# Reading a nanobody interface with a DUF3006 protein

Our target was a DUF3006 domain-containing protein from Eubacteriales, or possibly just one domain of it.

Target sequence: MLLDKRLGVIEAVDGDVYYVKFWELSIPAKLSKVFNKDSVRPKVGDDVLFLWRKDGISEITSVCKNMLEE

Starting nanobody: QVQLQESGGGLVQAGGSLRLSCAASGFTFLDYDMGWYRQAPGKEREFVAAILNNGNALYADSVKGRFTISRDNAKNTVYLQMNSLKPEDTAVYYCAAKDVLRGSGPKYWGQGTQVTVSS

The two are predicted to dock like this:
Amino acid sequence: MLLDKRLGVIEAVDGDVYYVKFWELSIPAKLSKVFNKDSVRPKVGDDVLFLWRKDGISEITSVCKNMLEE
Amino acid sequence: QVQLQESGGGLVQAGGSLRLSCAASGFTFLDYDMGWYRQAPGKEREFVAAILNNGNALYADSVKGRFTISRDNAKNTVYLQMNSLKPEDTAVYYCAAKDVLRGSGPKYWGQGTQVTVSS
């Protein structure tokens, strides 16, 4: 089964663009339209779920607690 | 139980090519993105390439256009085709497996295969 979402770590924020560390690369991303508006916005150091897009802007769908690292 | 076994390393002249293989066992291959790292003497391990379980690939800037990562899900094997090799590509190359929905770093590592590029 193929999944489109991946975990990454926010390493920088520049306006509405978030840079997600994934496989040692810095992936530019924006908040998805489905991002929960009531959630705290991602900040540097947060684990996020995002849709990685090879040929476009990736989309952050949620902020995750660090429960998956363990 | 988990095993990542690299092969295909060796000595090659600059401008040459090598193809590395990594045979995986002991886990559900389709649940993992696969990657290659390398480590030269006295340097930190560095990312080379990864291929997602859907076949999409990403590369470090230093190898784009020269290296191609691929996977054969029926054989539980990932490959790294290395073309136009340079002396700075000399390193031990490690296969790595990263759970698609767990952690930001690889979970499993191979033992490594030496690639030496002579000038």

The target's site combined strand residues K5 through V9, F22, L25, D47 and L49 with loop residues D4, W23, E24, W52 and K54. Numbering ran sequentially along each chain, without an antibody scheme. Every structure and outcome here was computed, and none came from an assay.

## CDR1 and the target's R6

We began with D33I + R102W. The binder's D33 formed a salt bridge with target R6 and rested against target W23, while R102, in CDR3, only grazed target L7. In our computational screen, this pair was predicted to weaken binding greatly. No reliable binding arrangement emerged. Losing the salt bridge was a plausible cause, although neither edit was isolated.

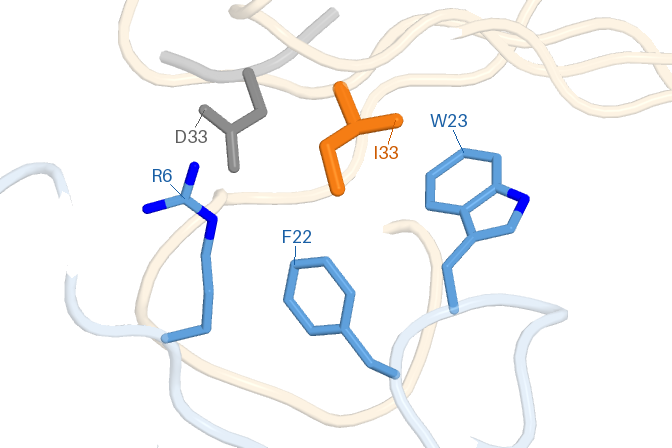
D33I, with the old side chain in gray, the new one in orange, and target R6, F22 and W23 in blue. In every panel, a dashed line is a polar contact in that particular model; some don't hold up in repeat predictions, and the text doesn't count them.

Back on the starting design, D33K + S104G replaced the same aspartate, along with a CDR3 serine that brushed target V9. With these edits, the binder was expected to grip far worse. Its placement was uncertain, but a lysine facing the target's arginine would presumably have turned attraction into repulsion.

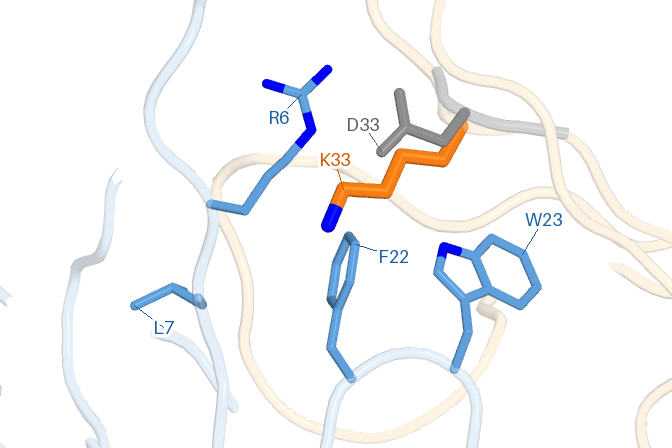
D33K, laid onto the earlier design's pose, with target R6, L7, F22 and W23.

## CDR2 and the aromatic patch

Next came A50I + L58F. The binder's A50 lay against target W23, and its L58 nestled among target F22, W23, L25 and W52. The predicted effect was weaker binding. No dependable structure resulted. Both edits kept the surface hydrophobic but added bulk, so crowding was a reasonable suspicion.

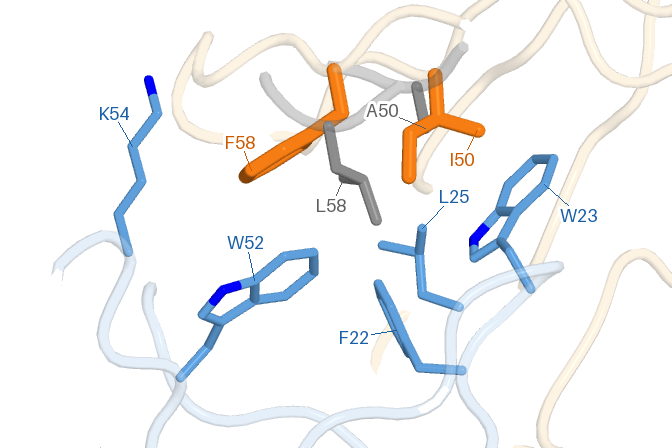
L58F and A50I, with target F22, W23, L25, W52 and K54.

N53D + L58I changed that leucine again, plus an asparagine that touched target L2 and hydrogen-bonded to target R6. Our screen predicted weaker binding, so the starting design stayed. The new contacts could not be trusted. Aspartate might have suited a nearby arginine, but either it or isoleucine's different branching apparently fitted poorly.

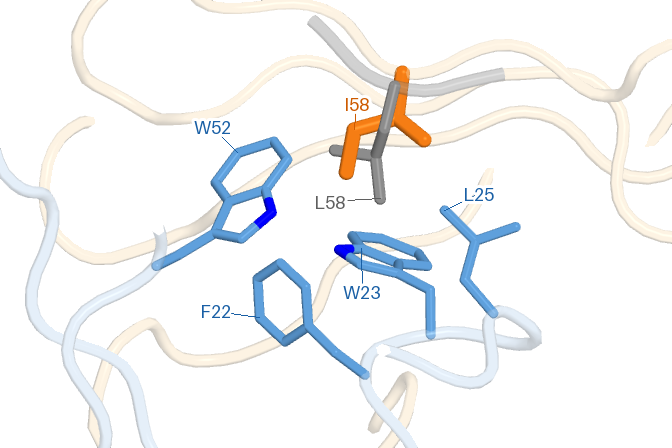
L58I amid target F22, W23, L25 and W52.

## CDR3 and CDR2 around the target's strands

S104Y stood alone, replacing the serine that had scarcely reached target V9. With this edit, the binder was predicted to grip better, and the variant became the best design so far. The tyrosine lay against target V9 and D47 and hydrogen-bonded to D47. Its longer reach probably helped, offering a ring for packing and a hydroxyl for the carboxylate.

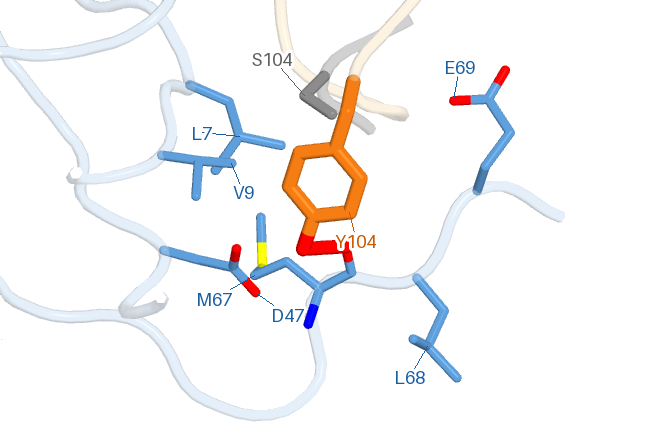
S104Y, with target L7, V9, D47, M67, L68 and E69.

On that background, L58V + L101D altered the binder's leucine in the aromatic patch and another that contacted target L3. The modelled effect was much weaker binding. The variant found no convincing position on the target. Shortening one leucine and giving the other site a charge may each have cost hydrophobic contact.

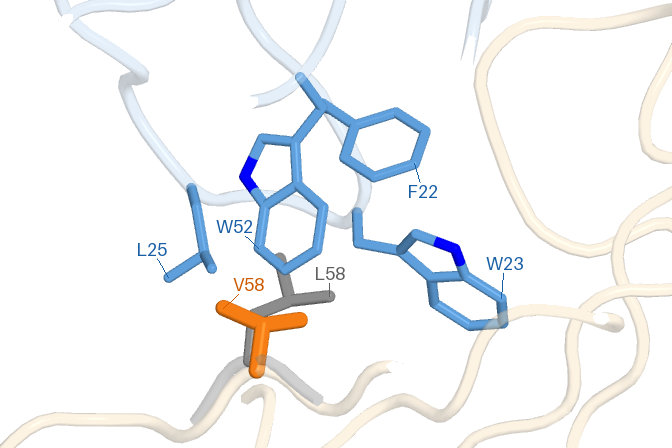
L58V, with target F22, W23, L25 and W52.

In N54S + D99H, the old asparagine skimmed target L2 and D4, and the old aspartate made no lasting target contact. Our screen predicted stronger binding, and both edits were carried forward. The binder's S54 and N56 now hydrogen-bonded to target D4, and its L52 also settled against D4, although binder N53 and L101 let go of target L2 and L3, respectively. The smaller serine may have let CDR2 gather around the carboxylate, but a contribution from H99, still without a steady partner, could not be excluded.

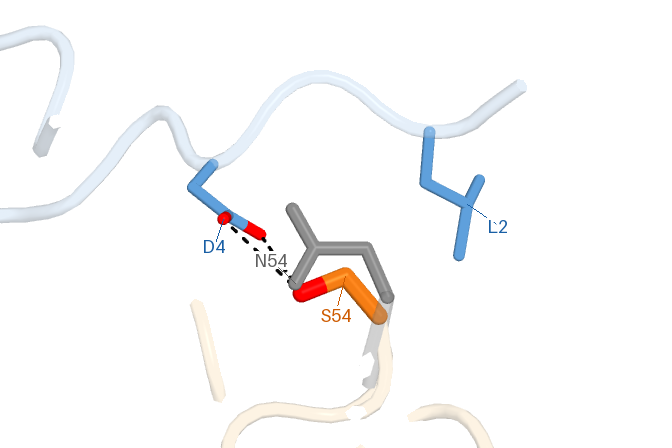
N54S beside target L2 and D4.

K98E then reversed the charge of a CDR3 lysine lying against target W23. With it, the binder was expected to grip worse than the best design so far. The glutamate still touched W23, but binder Y104 lost its contact with target V9. That suggested a shift in the loop, though the local contacts offered little explanation.

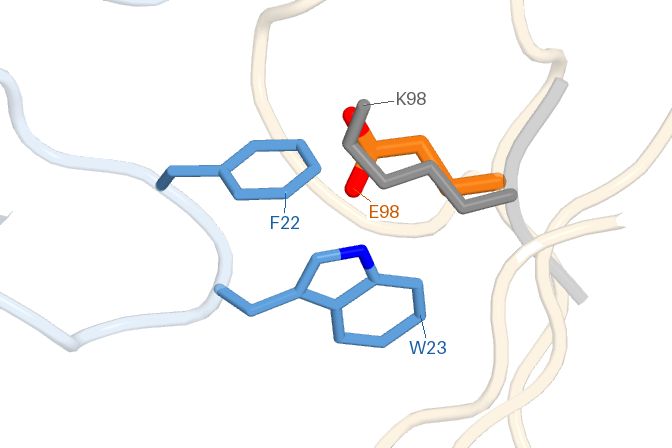
K98E near target F22 and W23.

V100P + Y104T replaced a valine resting on target R6 and the tyrosine, which by then touched target V9, D47 and M67 and still hydrogen-bonded to D47. The predicted effect was stronger binding, making this the best design so far. Binder P100 kept the R6 contact and added a backbone-to-backbone hydrogen bond with target L7. Binder T104 lay along target L7, G8 and V9, and binder L101 reached target K5. Proline's rigidity and threonine's compactness may together have seated CDR3 along this strand.

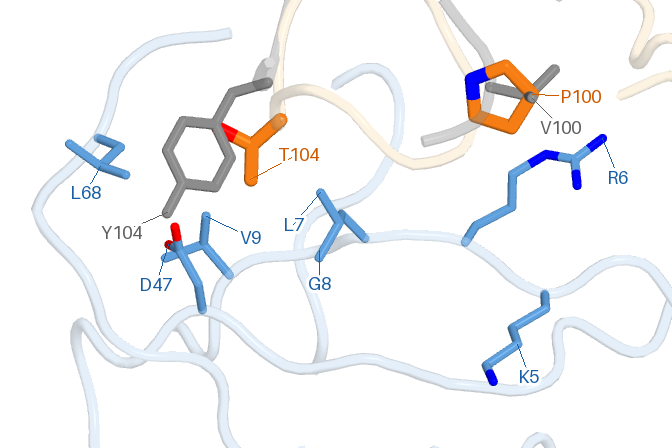
Y104T and V100P, with target K5 through V9, D47 and L68.

## Around the target's W23 and L25

D33Y changed only the aspartate that paired with target R6 and touched target W23. In our screen, it was predicted to weaken binding sharply. No credible complex emerged. Isoleucine, lysine and now tyrosine had all removed the negative charge, so the salt bridge seemed the common thread, though size could also have mattered.

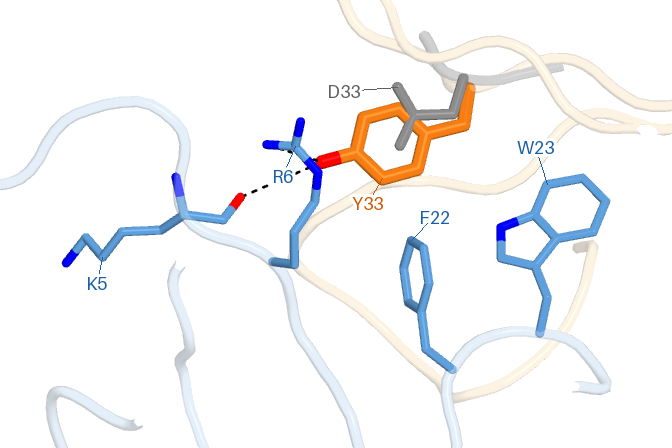
D33Y, with target K5, R6, F22 and W23.

Y59N + G103S involved a CDR2 tyrosine that grazed target L25 and a CDR3 glycine that grazed target L7. With this pair, the modelled binder gripped about the same, and neither edit was kept. Both new residues stayed in only glancing contact, which probably left little to gain or lose.

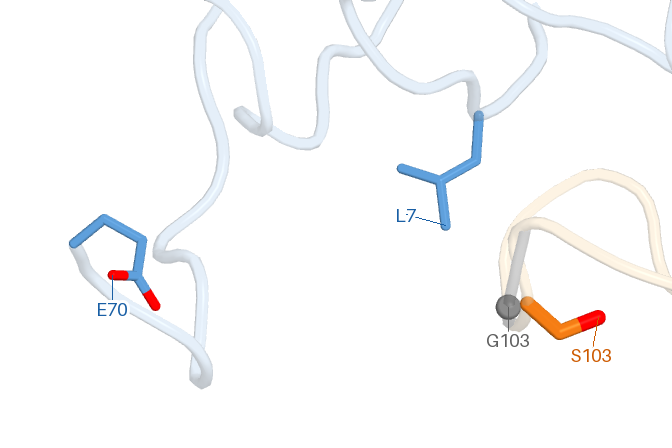
G103S, with target L7 and E70.

G35M + P106V changed two neighbors of target W23: a CDR1 glycine just within its reach and a CDR3 proline pressed against it. The expected effect was far weaker binding. The binder could not be placed with confidence. Methionine may have taken space the tryptophan needed, or losing proline may have loosened CDR3.

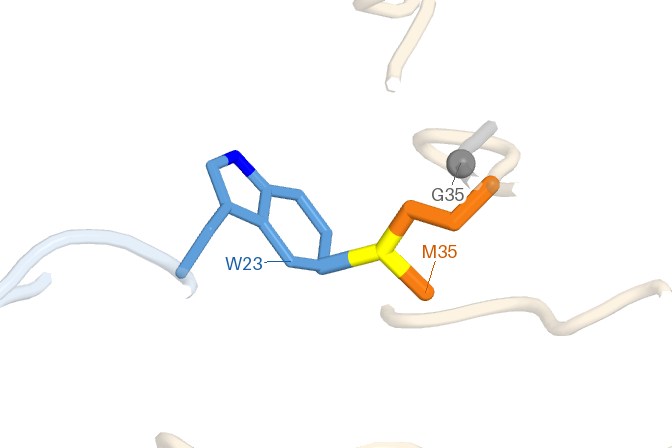
G35M beside target W23.

G35S + T104V revisited that glycine, together with the threonine lying along target L7, G8 and V9. Our screen predicted weaker binding. Binder S35 now pressed on target W23, but V104 retained only target V9, and P100 lost its backbone hydrogen bond to target L7. Valine resembled threonine in shape but lacked its hydroxyl, which may have unsettled the loop. Crowding by the serine was also possible.

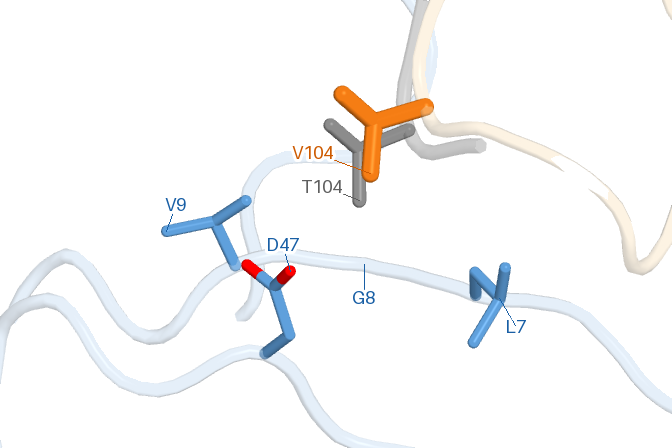
T104V, with target L7, G8, V9 and D47.

## Beside the target's R6 and D4

P100R replaced the proline that touched target R6 and shared a backbone hydrogen bond with target L7. With this edit, the binder was predicted to grip worse. The new arginine still contacted R6, but it brought positive charges close together, and the backbone bond was gone. Both changes plausibly contributed.

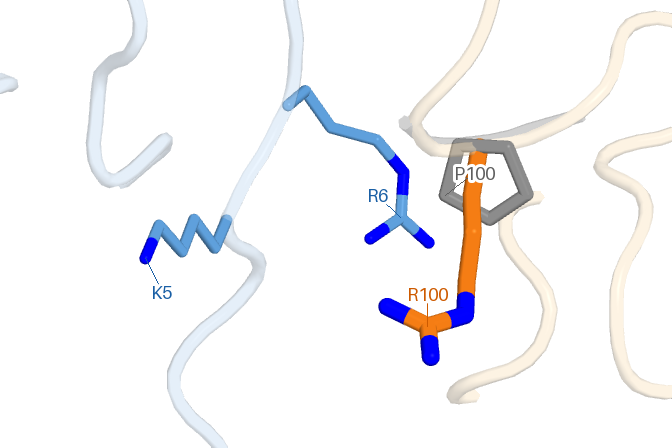
P100R near target K5 and R6.

S54Y exchanged the binder's serine that hydrogen-bonded to target D4. The computed effect was weaker binding. The tyrosine leaned on target D4 and R6 without making that bond. Binder L52 and N56 also lost their hold on D4, and T104 slipped off target L7. A bulky ring apparently disrupted the arrangement that serine had allowed.

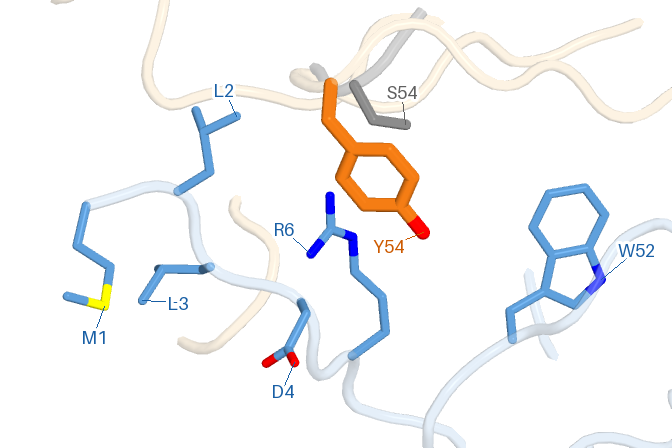
S54Y, with target M1, L2, L3, D4, R6 and W52.

## CDR2 beside the target's L25

Y59F removed the hydroxyl from the binder's tyrosine that skimmed target L25. In our screen, it was predicted to leave binding essentially unchanged, and it was not retained. Phenylalanine made the same faint contact, as asparagine had, suggesting a tolerant position at the rim.

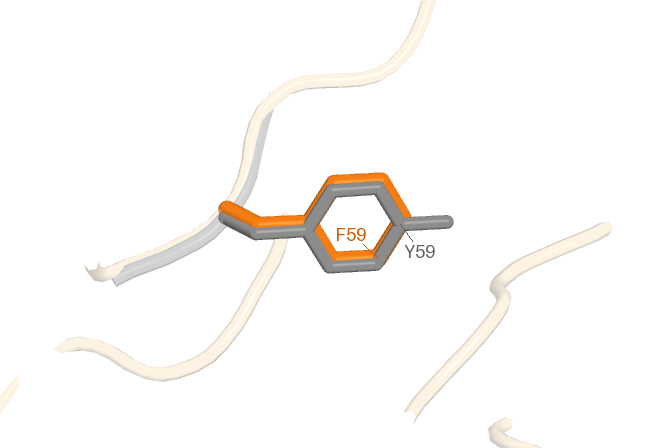
Y59F, with no target residue close enough to be drawn.

Next door, L58W replaced the leucine seated among target F22, W23, L25 and W52. With it, the binder was expected to grip far worse. Tryptophan touched the same residues, and binder K107 gained a salt bridge with target E70, while T104 lost target L7. Those contacts hardly explained so large a drop. Since variants carrying phenylalanine, isoleucine or valine here had also fared worse, albeit alongside other edits, the patch probably preferred leucine's particular shape.

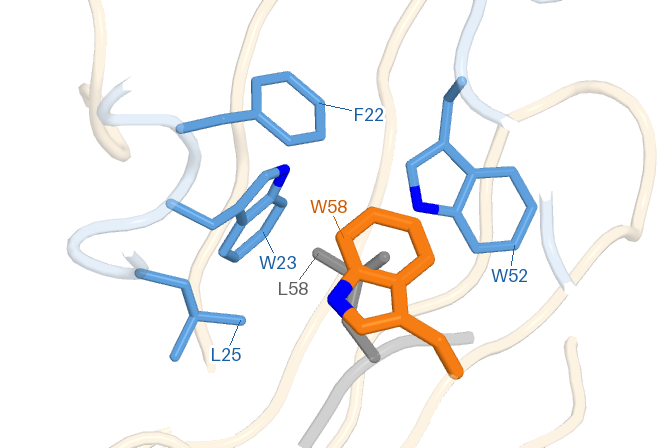
L58W amid target F22, W23, L25 and W52.

## The whole interface

The best design overall carried N54S + D99H + V100P + S104T, with position 104 having passed through tyrosine. It was predicted to bind far better than the start, and its interface was modelled with confidence.

Final nanobody: QVQLQESGGGLVQAGGSLRLSCAASGFTFLDYDMGWYRQAPGKEREFVAAILNSGNALYADSVKGRFTISRDNAKNTVYLQMNSLKPEDTAVYYCAAKHPLRGTGPKYWGQGTQVTVSS

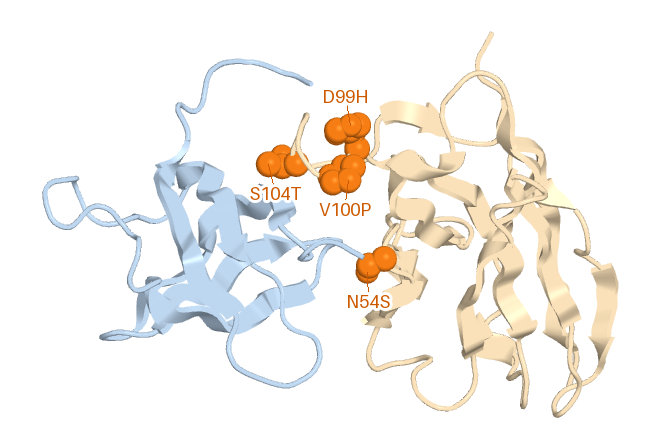
The final complex, with the target in pale blue, the binder in pale orange, and side chains that differ from the start as orange spheres.

So what did this target want? The predictions favored a snug enclosure for target W23, built from binder D33, Y37, F47, A50, L58, K98 and P106. Within it, they preferred aspartate at 33 to pair with target R6, leucine at 58 to fit the aromatic patch, lysine over glutamate at 98 and, more tentatively, glycine at 35 to leave room.

Around that core, they favored small polar residues in CDR2, with N53 hydrogen-bonding to target R6, and S54 and N56 to target D4. In CDR3, they favored proline at 100 together with threonine at 104, laid along the target's strand from R6 to V9. Binder positions 59 and 103 tolerated the edits tried.

The predictions argued against removing the binder's charge at 33, placing a positive charge beside target R6, or putting large rings at binder positions 54 and 58.